# Fitting a minibinder to a bacterial pyruvyl transferase domain

Let's begin with the surface our binder covers: a mostly helical patch where a tryptophan and two phenylalanines sit among many arginines. It belongs to a bacterial polysaccharide pyruvyl transferase domain-containing protein.

Here is the target: MGVLTFHRCINYGSFWQARCLVDGLRLLGADPVILDHRSARIRRAEWRCAFQPLLPVRSSRADFPLYAAKIRKFAEAIAACPLSGPFEIDDPAEIEPFDLVLVGSDEVWNLSHPWYGGRPIFYGDGVQARRLVSYAATFGNLPAAQGLEFYWADKLQKFDGISVRDANSRAIIEKDLKRRATLVLDPCLQFPASLAPSREPRAGSPYLAVYGHSFPDWFQAGVRRWAASYSLTLISIGYRNDWADKQWLDAGPYDFAGFIARAAAVATNFFHGCVFSLLHAKPFVCTLSDYRSNKIGDLTRTVGAEGHLVSEETAQATYEVMLGSPLDAAIERRIAQLRLQSGTYLANVLQ

And here is our 90-residue starting minibinder: MSKLEKKMVDVLSTIEEKKDLKDLADEIIEYVKEFDKEIAEKFKKVFDELEDEEDDELYIKNAIKLLLDEGLAEDFFIYLVEYLLFSPDL

This is the structural model for those sequences.
């Protein structure tokens, strides 16, 4: 079977959702390959973002060697995945036919994506498959009230099964296609085995993981006060956050997975920062940005983790509870229930 | 090898096809011509010397080696990062 997603993004979440999905499909008895779409223009855009992750704030020249090492580590991790023969993203006719192609996860249906948006292959166009399904796909921040244009909605009608990662995307499918869509877990939550889930922090020199960028000053202050009270080192991974004690800018995908697994707690404003905290049952706090509000909001409501969302009005006592206490067992039970639903969807489409 | 030279090797070694590296080099050379014609001609000379090599892996390895041997690797890396930032086509 073929899997079509954002496997070549220089992004920890995009890589791991693709890897967990392929590993999970193999455990279910499928023989998946990732459809290895290539574009020189997309690779240059990914390299630009890897070197300049905080635009309009430019990276220091001293950080460029670290980001170059990160690029190489991502390339090595991607090469270890089961890949099809390479093909140009805009010429999918080069792909051999498949019995089944699965589209997703990630924001594959986000038409506003700066370099993946508007590429028909993710809507199934030009893909030679007897059956076409989605797993945990999303429209990103496209509001259900705005809806999906008929041209793109019509392409999705060819899908034999539709599942989505968030309630907003489910509402779009139900409204604009007049079809039911199954709400399923992100592949990292559904198939966490390759990430070696662990509650146990590093025994010596415990740390709080910072994952994200452009954090508000009030969030930085709340997290720093809590960490200082427990003598925890703040370590920022993948992005420069000068309010953290240490920066790990050259971390690859496997470094990232091990780092979150060994953290005492997590502070994040990224969707996969929340996903990795949940799969490891880590104490965490998260905050919203305008860009990421739909994804994180839908996830936390779905699993009952809304108390982990902090704002400027949030009392310090909330940081004590959410960072200092084990993840609520009710959240883990809701995730286990959603794993059953996601598993049933996959069993039905893999037949 | 300096830190920057090693990191040029890290990035360019992720390229798998001759055409892709050749096209990237042509884009960088065209960008650099506006600021430093001498360095642009030195880059061009490296890649022109390799034009007849049709093996993708050998082309990429030989391009990296020649940039290092000619003392151009640090400049090529810096201009790559600048090209990516300022290119209107990205």
């Amino acid at each position: 079977m073929g899997v079509l997603t954002f496997h070549r993004c220089i992004n920890y979440g995009s890589f791991w959702q693709a890897r967990c999905l392929v590993d999970g499909l193999r455990l279910l008895g499928a023989d998946p390959v990732i459809l290895d779409h290539r574009s020189a223009r997309i690779r240059r855009a990914e390299w630009r973002c890897a070197f300049q992750p905080l635009l309009p704030v430019r990276s220091s020249r001293a950080d460029f060697p670290l980001y170059a090492a990160k690029i190489r580590k991502f390339a090595e991790a991607i090469a270890a995945c089961p890949l099809s023969g390479p093909f140009e993203i805009d010429d999918p006719a080069e792909i051999e036919p498949f019995d089944l192609v699965l589209v997703g996860s990630d924001e594959v249906w986000n038409l506003s994506h700066p370099w993946y948006g508007g590429r028909p292959i993710f809507y199934g166009d030009g893909v030679q498959a007897r059956r076409l399904v989605s797993y945990a796909a999303t429209f990103g921040n496209l509001p259900a009230a705005q809806g999906l244009e008929f041209y793109w909605a019509d392409k999705l009608q060819k899908f034999d099964g539709i599942s989505v990662r968030d309630a907003n995307s489910r509402a779009i499918i139900e409204k604009d296609l007049k079809r039911r869509a199954t709400l399923v877990l992100d592949p990292c939550l559904q198939f966490p085995a390759s990430l070696a889930p662990s509650r146990e922090p590093r025994a010596g020199s415990p740390y709080l993981a910072v994952y994200g960028h452009s954090f508000p000053d009030w969030f930085q202050a709340g997290v720093r006060r809590w960490a200082a009270s427990y003598s925890l080192t703040l370590i920022s991974i993948g992005y420069r956050n000068d309010w953290a004690d240490k920066q790990w800018l050259d971390a690859g995908p496997y470094d990232f997975a091990g780092f979150i697994a060994r953290a005492a707690a997590v502070a994040t404003n990224f969707f996969h920062g929340c996903v990795f905290s949940l799969l490891h049952a880590k104490p965490f706090v998260c905050t919203l940005s305008d860009y990421r509000s739909n994804k994180i909001g839908d996830l936390t409501r779905t699993v009952g983790a809304e108390g982990h969302l902090v704002s400027e009005e949030t009392a310090q006592a909330t940081y004590e509870v959410m960072l200092g206490s084990p993840l609520d067992a009710a959240i883990e039970r809701r995730i286990a229930q959603l794993r059953l639903q996601s598993g049933t969807y996959l069993a039905n489409v893999l037949q | 090898m300096s830190k920057l030279e090693k990191k040029m090797v890290d990035v360019l070694s992720t390229i798998e096809e001759k055409k892709d590296l050749k096209d990237l080099a042509d884009e960088i050379i065209e960008y650099v011509k506006e600021f430093d014609k001498e360095i642009a001609e030195k880059f061009k000379k490296v890649f022109d010397e390799l034009e007849d090599e049709e093996d993708d892996e050998l082309y990429i390895k030989n391009a990296i080696k020649l940039l290092l041997d000619e003392g151009l690797a640090e400049d090529f890396f810096i201009y790559l990062v600048e090209y990516l930032l300022f290119s209107p086509d990205l």

Every structure and change in binding we discuss is computed, with nothing measured at the bench. Each trial mutates the parent, meaning the best design so far.

## 1. F86D

Phe86, in the binder's helix 5, rests against the target's Arg58. Predicted affinity for the F86D variant goes up sharply. Asp86 has no consistent partner in this model, but its negative charge plausibly suits the arginine-rich neighbourhood. This becomes the parent.

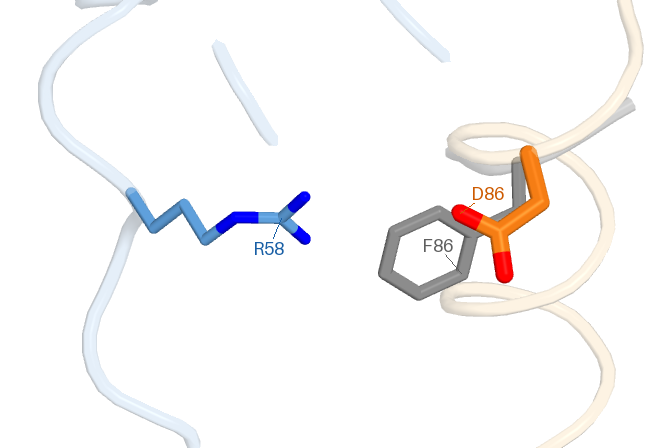
F86D beside target Arg58, with the old side chain gray, the new one orange and target residues blue. Only one of the repeated predictions is pictured each time, with dashes for its possible hydrogen bonds; some don't hold up in repeat predictions, and the text doesn't count them.

## 2. M8I, V81F and L90F

Met8 in helix 1 touches target Pro65, Val81 in helix 5 meets target Phe51 and Phe64, and terminal Leu90 lies against target Arg44 and Arg48. When these mutations enter the parent, predicted binding is greatly weakened. The binder cannot be placed reliably, so crowding by the new rings is only a guess. We keep the parent.

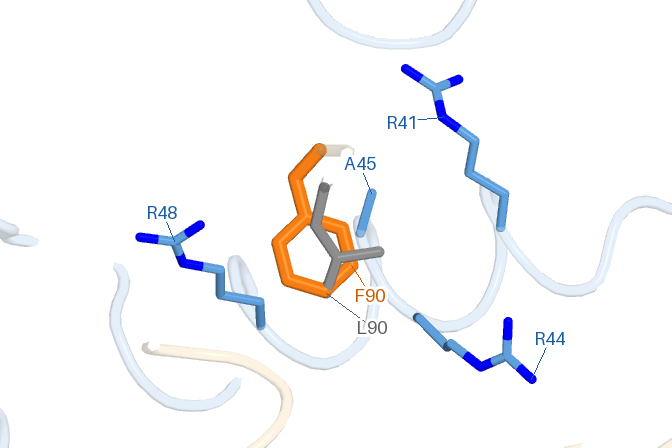
L90F with target Arg41, Arg44, Ala45 and Arg48.

## 3. V11L

Val11, in helix 1, nestles against target Trp47, Ala68 and Ile71. The verdict on V11L is reduced binding in the model. Leucine trades Ala68 for the target's Phe51, and its extra length may fit less comfortably here. The parent stands.

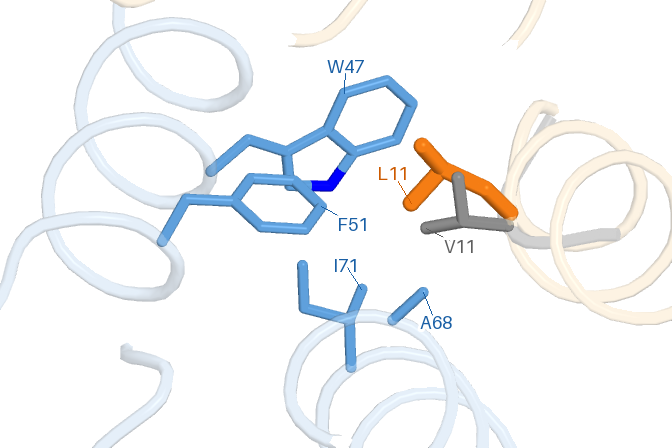
V11L among target Trp47, Phe51, Ala68 and Ile71.

## 4. F77N, L84V and D89N

In helix 5, Phe77 covers target Phe51, Phe64 and Ala68, and Leu84 meets target Arg44, Trp47 and Arg48. Asp89, in the tail, has a backbone hydrogen bond with target Arg41. Predicted affinity for this variant falls steeply, so we discard it. The binder shifts, Asn77 loses steady contact, and Val84 and Asn89 make backbone hydrogen bonds with target Arg48. Lost hydrophobic packing is a likely cause, though we cannot single out one mutation.

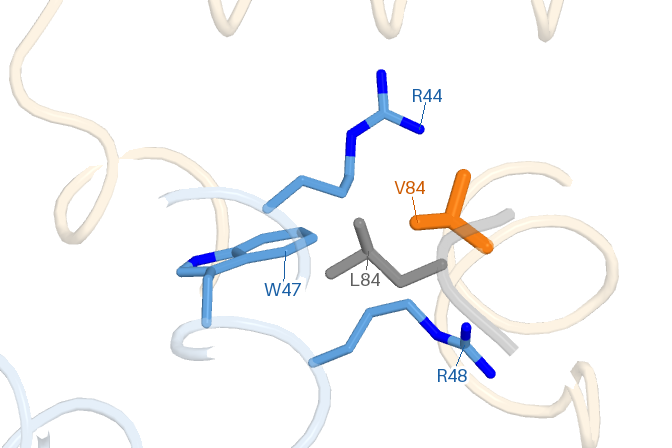
L84V with target Arg44, Trp47 and Arg48.

## 5. L4M, V11L and D23L

Now V11L comes with mutations at Leu4, which touches target Pro65 from helix 1, and Asp23, which grazes target Ala40 from helix 2. With all three introduced, modelled binding improves, and we carry them forward. Met4 and Leu23 keep those contacts, Leu11 sits as in trial 3, and binder Lys19 gains a salt bridge to target Glu88. Since V11L alone hurts, the benefit presumably depends on one or both companions.

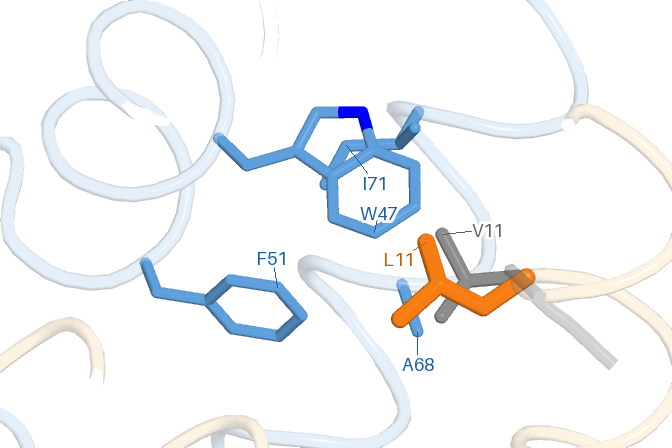
V11L with target Trp47, Phe51, Ala68 and Ile71.

## 6. S87A

Ser87, in the binder's tail, only brushes target Arg48. The computed verdict on S87A is essentially unchanged binding. Ala87 makes a backbone hydrogen bond with that arginine, and the hydroxyl seems dispensable. The parent keeps serine.

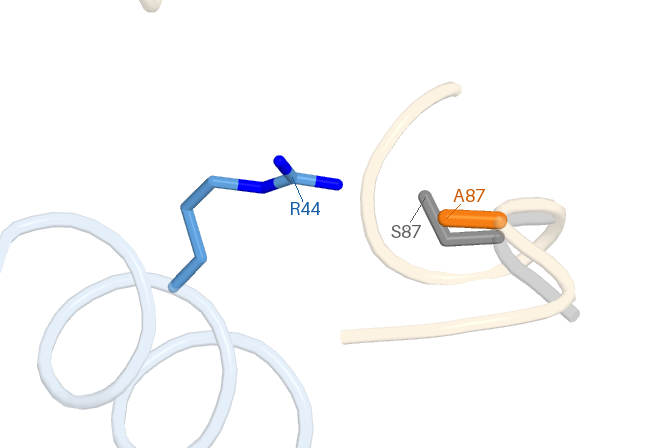
S87A near target Arg44.

## 7. I28A

Ile28, in helix 2, has no lasting contact with the target. Predicted affinity for the I28A variant stays about the same. Alanine makes none either, which probably explains the tolerance. We retain isoleucine.

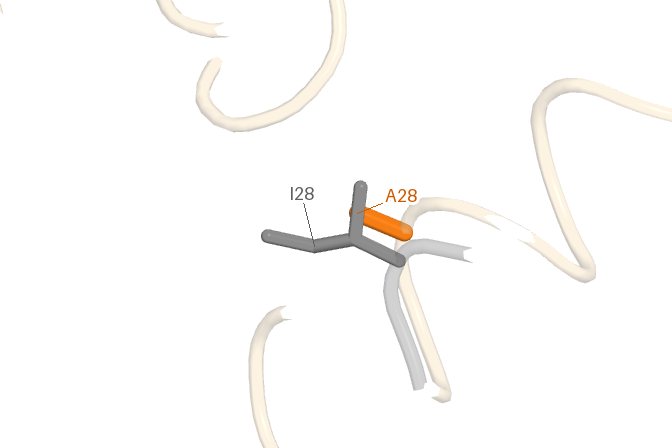
I28A, with no target residue close enough to draw.

## 8. E82D

Glu82, in helix 5, forms salt bridges with target Arg58 and Arg61 and leans on target Phe64. When E82D is introduced, predicted binding is left essentially unchanged. The shorter acid loses the ring contact but keeps both bridges, which apparently suffices. Glutamate stays.

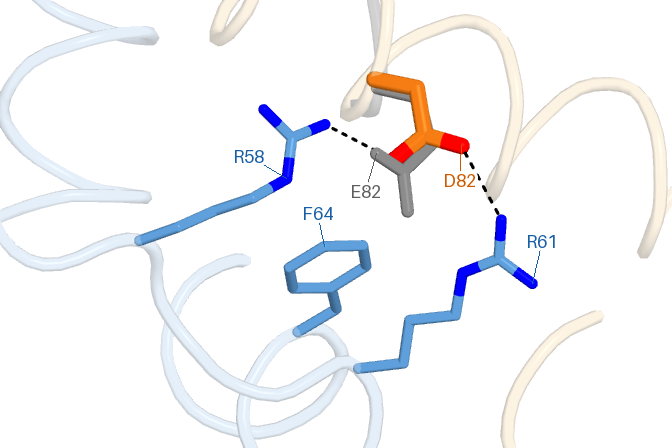
E82D with target Arg58, Arg61 and Phe64.

## 9. D86Q

Back to binder Asp86, which in the current parent forms a salt bridge with target Arg58. The verdict on D86Q is greatly reduced predicted binding. Neutral glutamine only skims the arginine. Aspartate now outranks both an aromatic and a polar alternative, suggesting that charge is what counts, and we keep it.

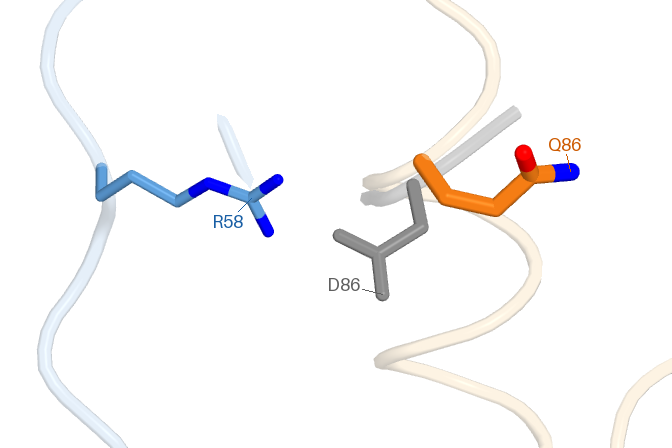
D86Q beside target Arg58.

## 10. K7M, L23Y and L24Q

Lys7, in helix 1, lies against target Pro65 and Ala68. In helix 2, Leu23 and Leu24 lightly touch target Ala40 and Trp47, respectively. Predicted affinity for this variant drops sharply. Met7 holds only Ala68, Tyr23 and Gln24 lack steady partners, and binder Lys3 and Met4 leave Pro65. Helix 1 may be unseated, but any of the mutations could be responsible. None is kept.

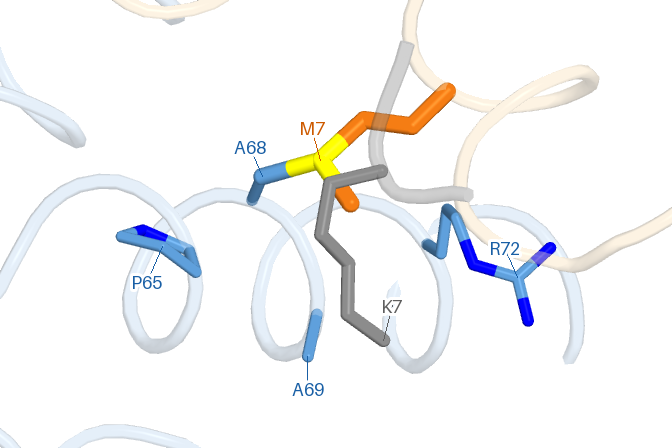
K7M with target Pro65, Ala68, Ala69 and Arg72.

## 11. F77V

Recall that binder Phe77 covers target Phe51, Phe64 and Ala68. With F77V in the parent, modelled binding hardly changes. Valine merely grazes Phe51, but binder Met8 picks up target Phe64 and Pro65, perhaps compensating for the missing ring. We stay with phenylalanine.

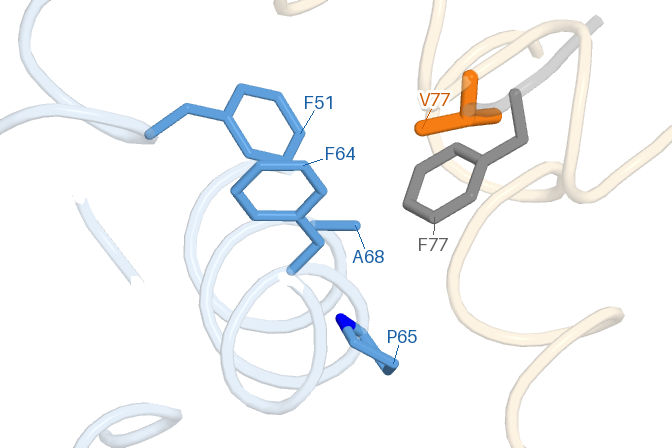
F77V with target Phe51, Phe64, Pro65 and Ala68.

## 12. K7G

Here binder Lys7 gives up the side chain that touches target Pro65 and Ala68. The verdict on K7G is improved binding in the prediction, giving us a new parent. Glycine scarcely reaches either residue, yet binder Met4 gains target Arg61, and binder Asp10 gains target Ala68 and Ala69. Removing bulk and positive charge may let helix 1 settle closer.

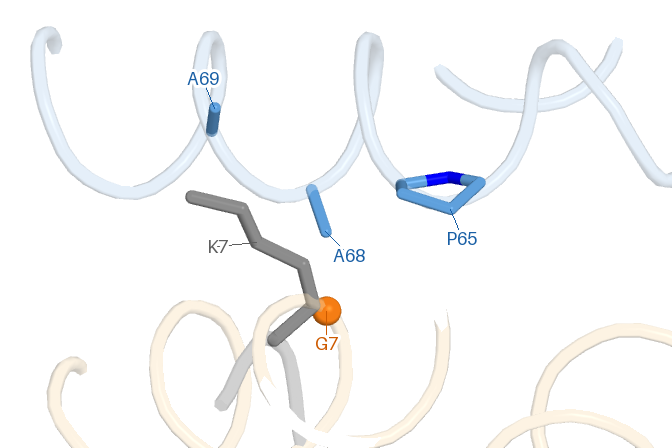
K7G opposite target Pro65, Ala68 and Ala69.

## 13. V9Q, E82W and L85Y

Val9, in helix 1, brushes target Arg72. In helix 5, Glu82 bridges target Arg58 and Arg61, while Leu85 contacts target Phe51, Gln52, Arg58 and Phe64. Predicted affinity for this variant holds roughly level. Gln9 has no steady partner, Trp82 loses the bridges, and Tyr85 meets target Gln52, Leu55 and Arg58. The contacts don't explain why this costs so little. The parent remains.

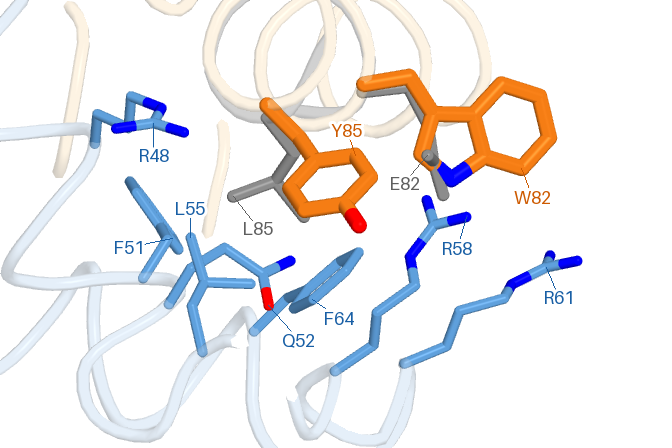
L85Y and E82W with target residues including Gln52, Leu55, Arg58 and Arg61.

## 14. L11K, E82W and L90Q

Binder Leu11 sits against target Trp47, Phe51 and Ile71. Binder Glu82 has its salt bridges, and Leu90 lies along target Arg44 and Arg48. When these mutations are introduced, predicted binding is much weaker, and we reject them. Lys11 loses Ile71, Trp82 just grazes target Phe64, and Gln90 swaps its packing for a backbone hydrogen bond with target Arg41. A charge in the hydrophobic patch is a plausible culprit, though it isn't tested alone.

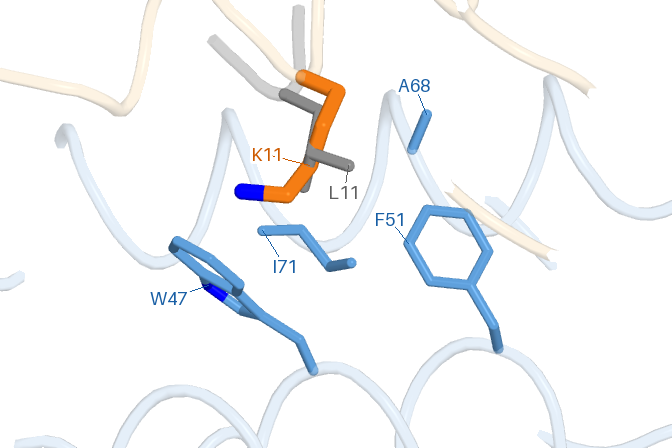
L11K among target Trp47, Phe51, Ala68 and Ile71.

## What this target wants

The best design comes from trial 12 and carries L4M, K7G, V11L, D23L and F86D. Its predicted binding is far better than the starting design's, and its interface is modelled with confidence.

Here is its sequence: MSKMEKGMVDLLSTIEEKKDLKLLADEIIEYVKEFDKEIAEKFKKVFDELEDEEDDELYIKNAIKLLLDEGLAEDFFIYLVEYLLDSPDL

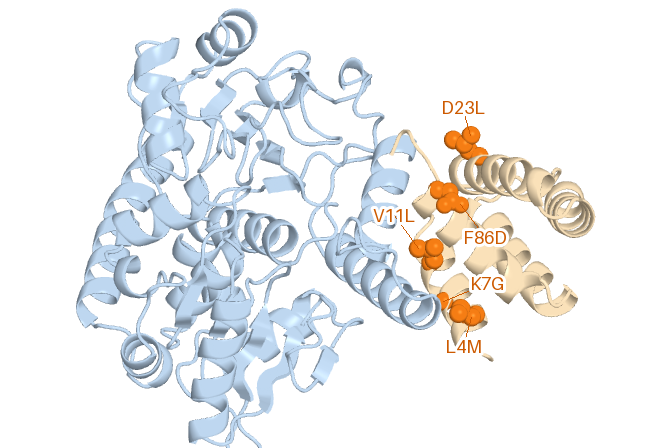
The final complex, with the target pale blue, the binder pale orange and side chains that differ from the start as orange spheres.

So what do the predictions favor? First, a hydrophobic centre: binder Leu11, Leu24, Val81, Leu84 and Leu85 cover target Trp47, Phe51 and Phe64. Binder Phe77 joins them, although valine serves about as well, and at position 11 valine beats leucine in the only direct comparison.

Second, they favor an acidic rim. The clearest case is binder Asp86 facing target Arg58. Binder Asp10, Glu16, Glu17, Asp20, Glu27 and Glu82 also pair with arginines, though position 82 tolerates change. Third, they favor glycine over lysine at binder position 7, where helix 1 passes target Pro65 and Ala68.

They argue against a neutral residue at binder position 86. More tentatively, because those mutations come in groups, they argue against crowding the hydrophobic centre or putting polar or charged side chains into it.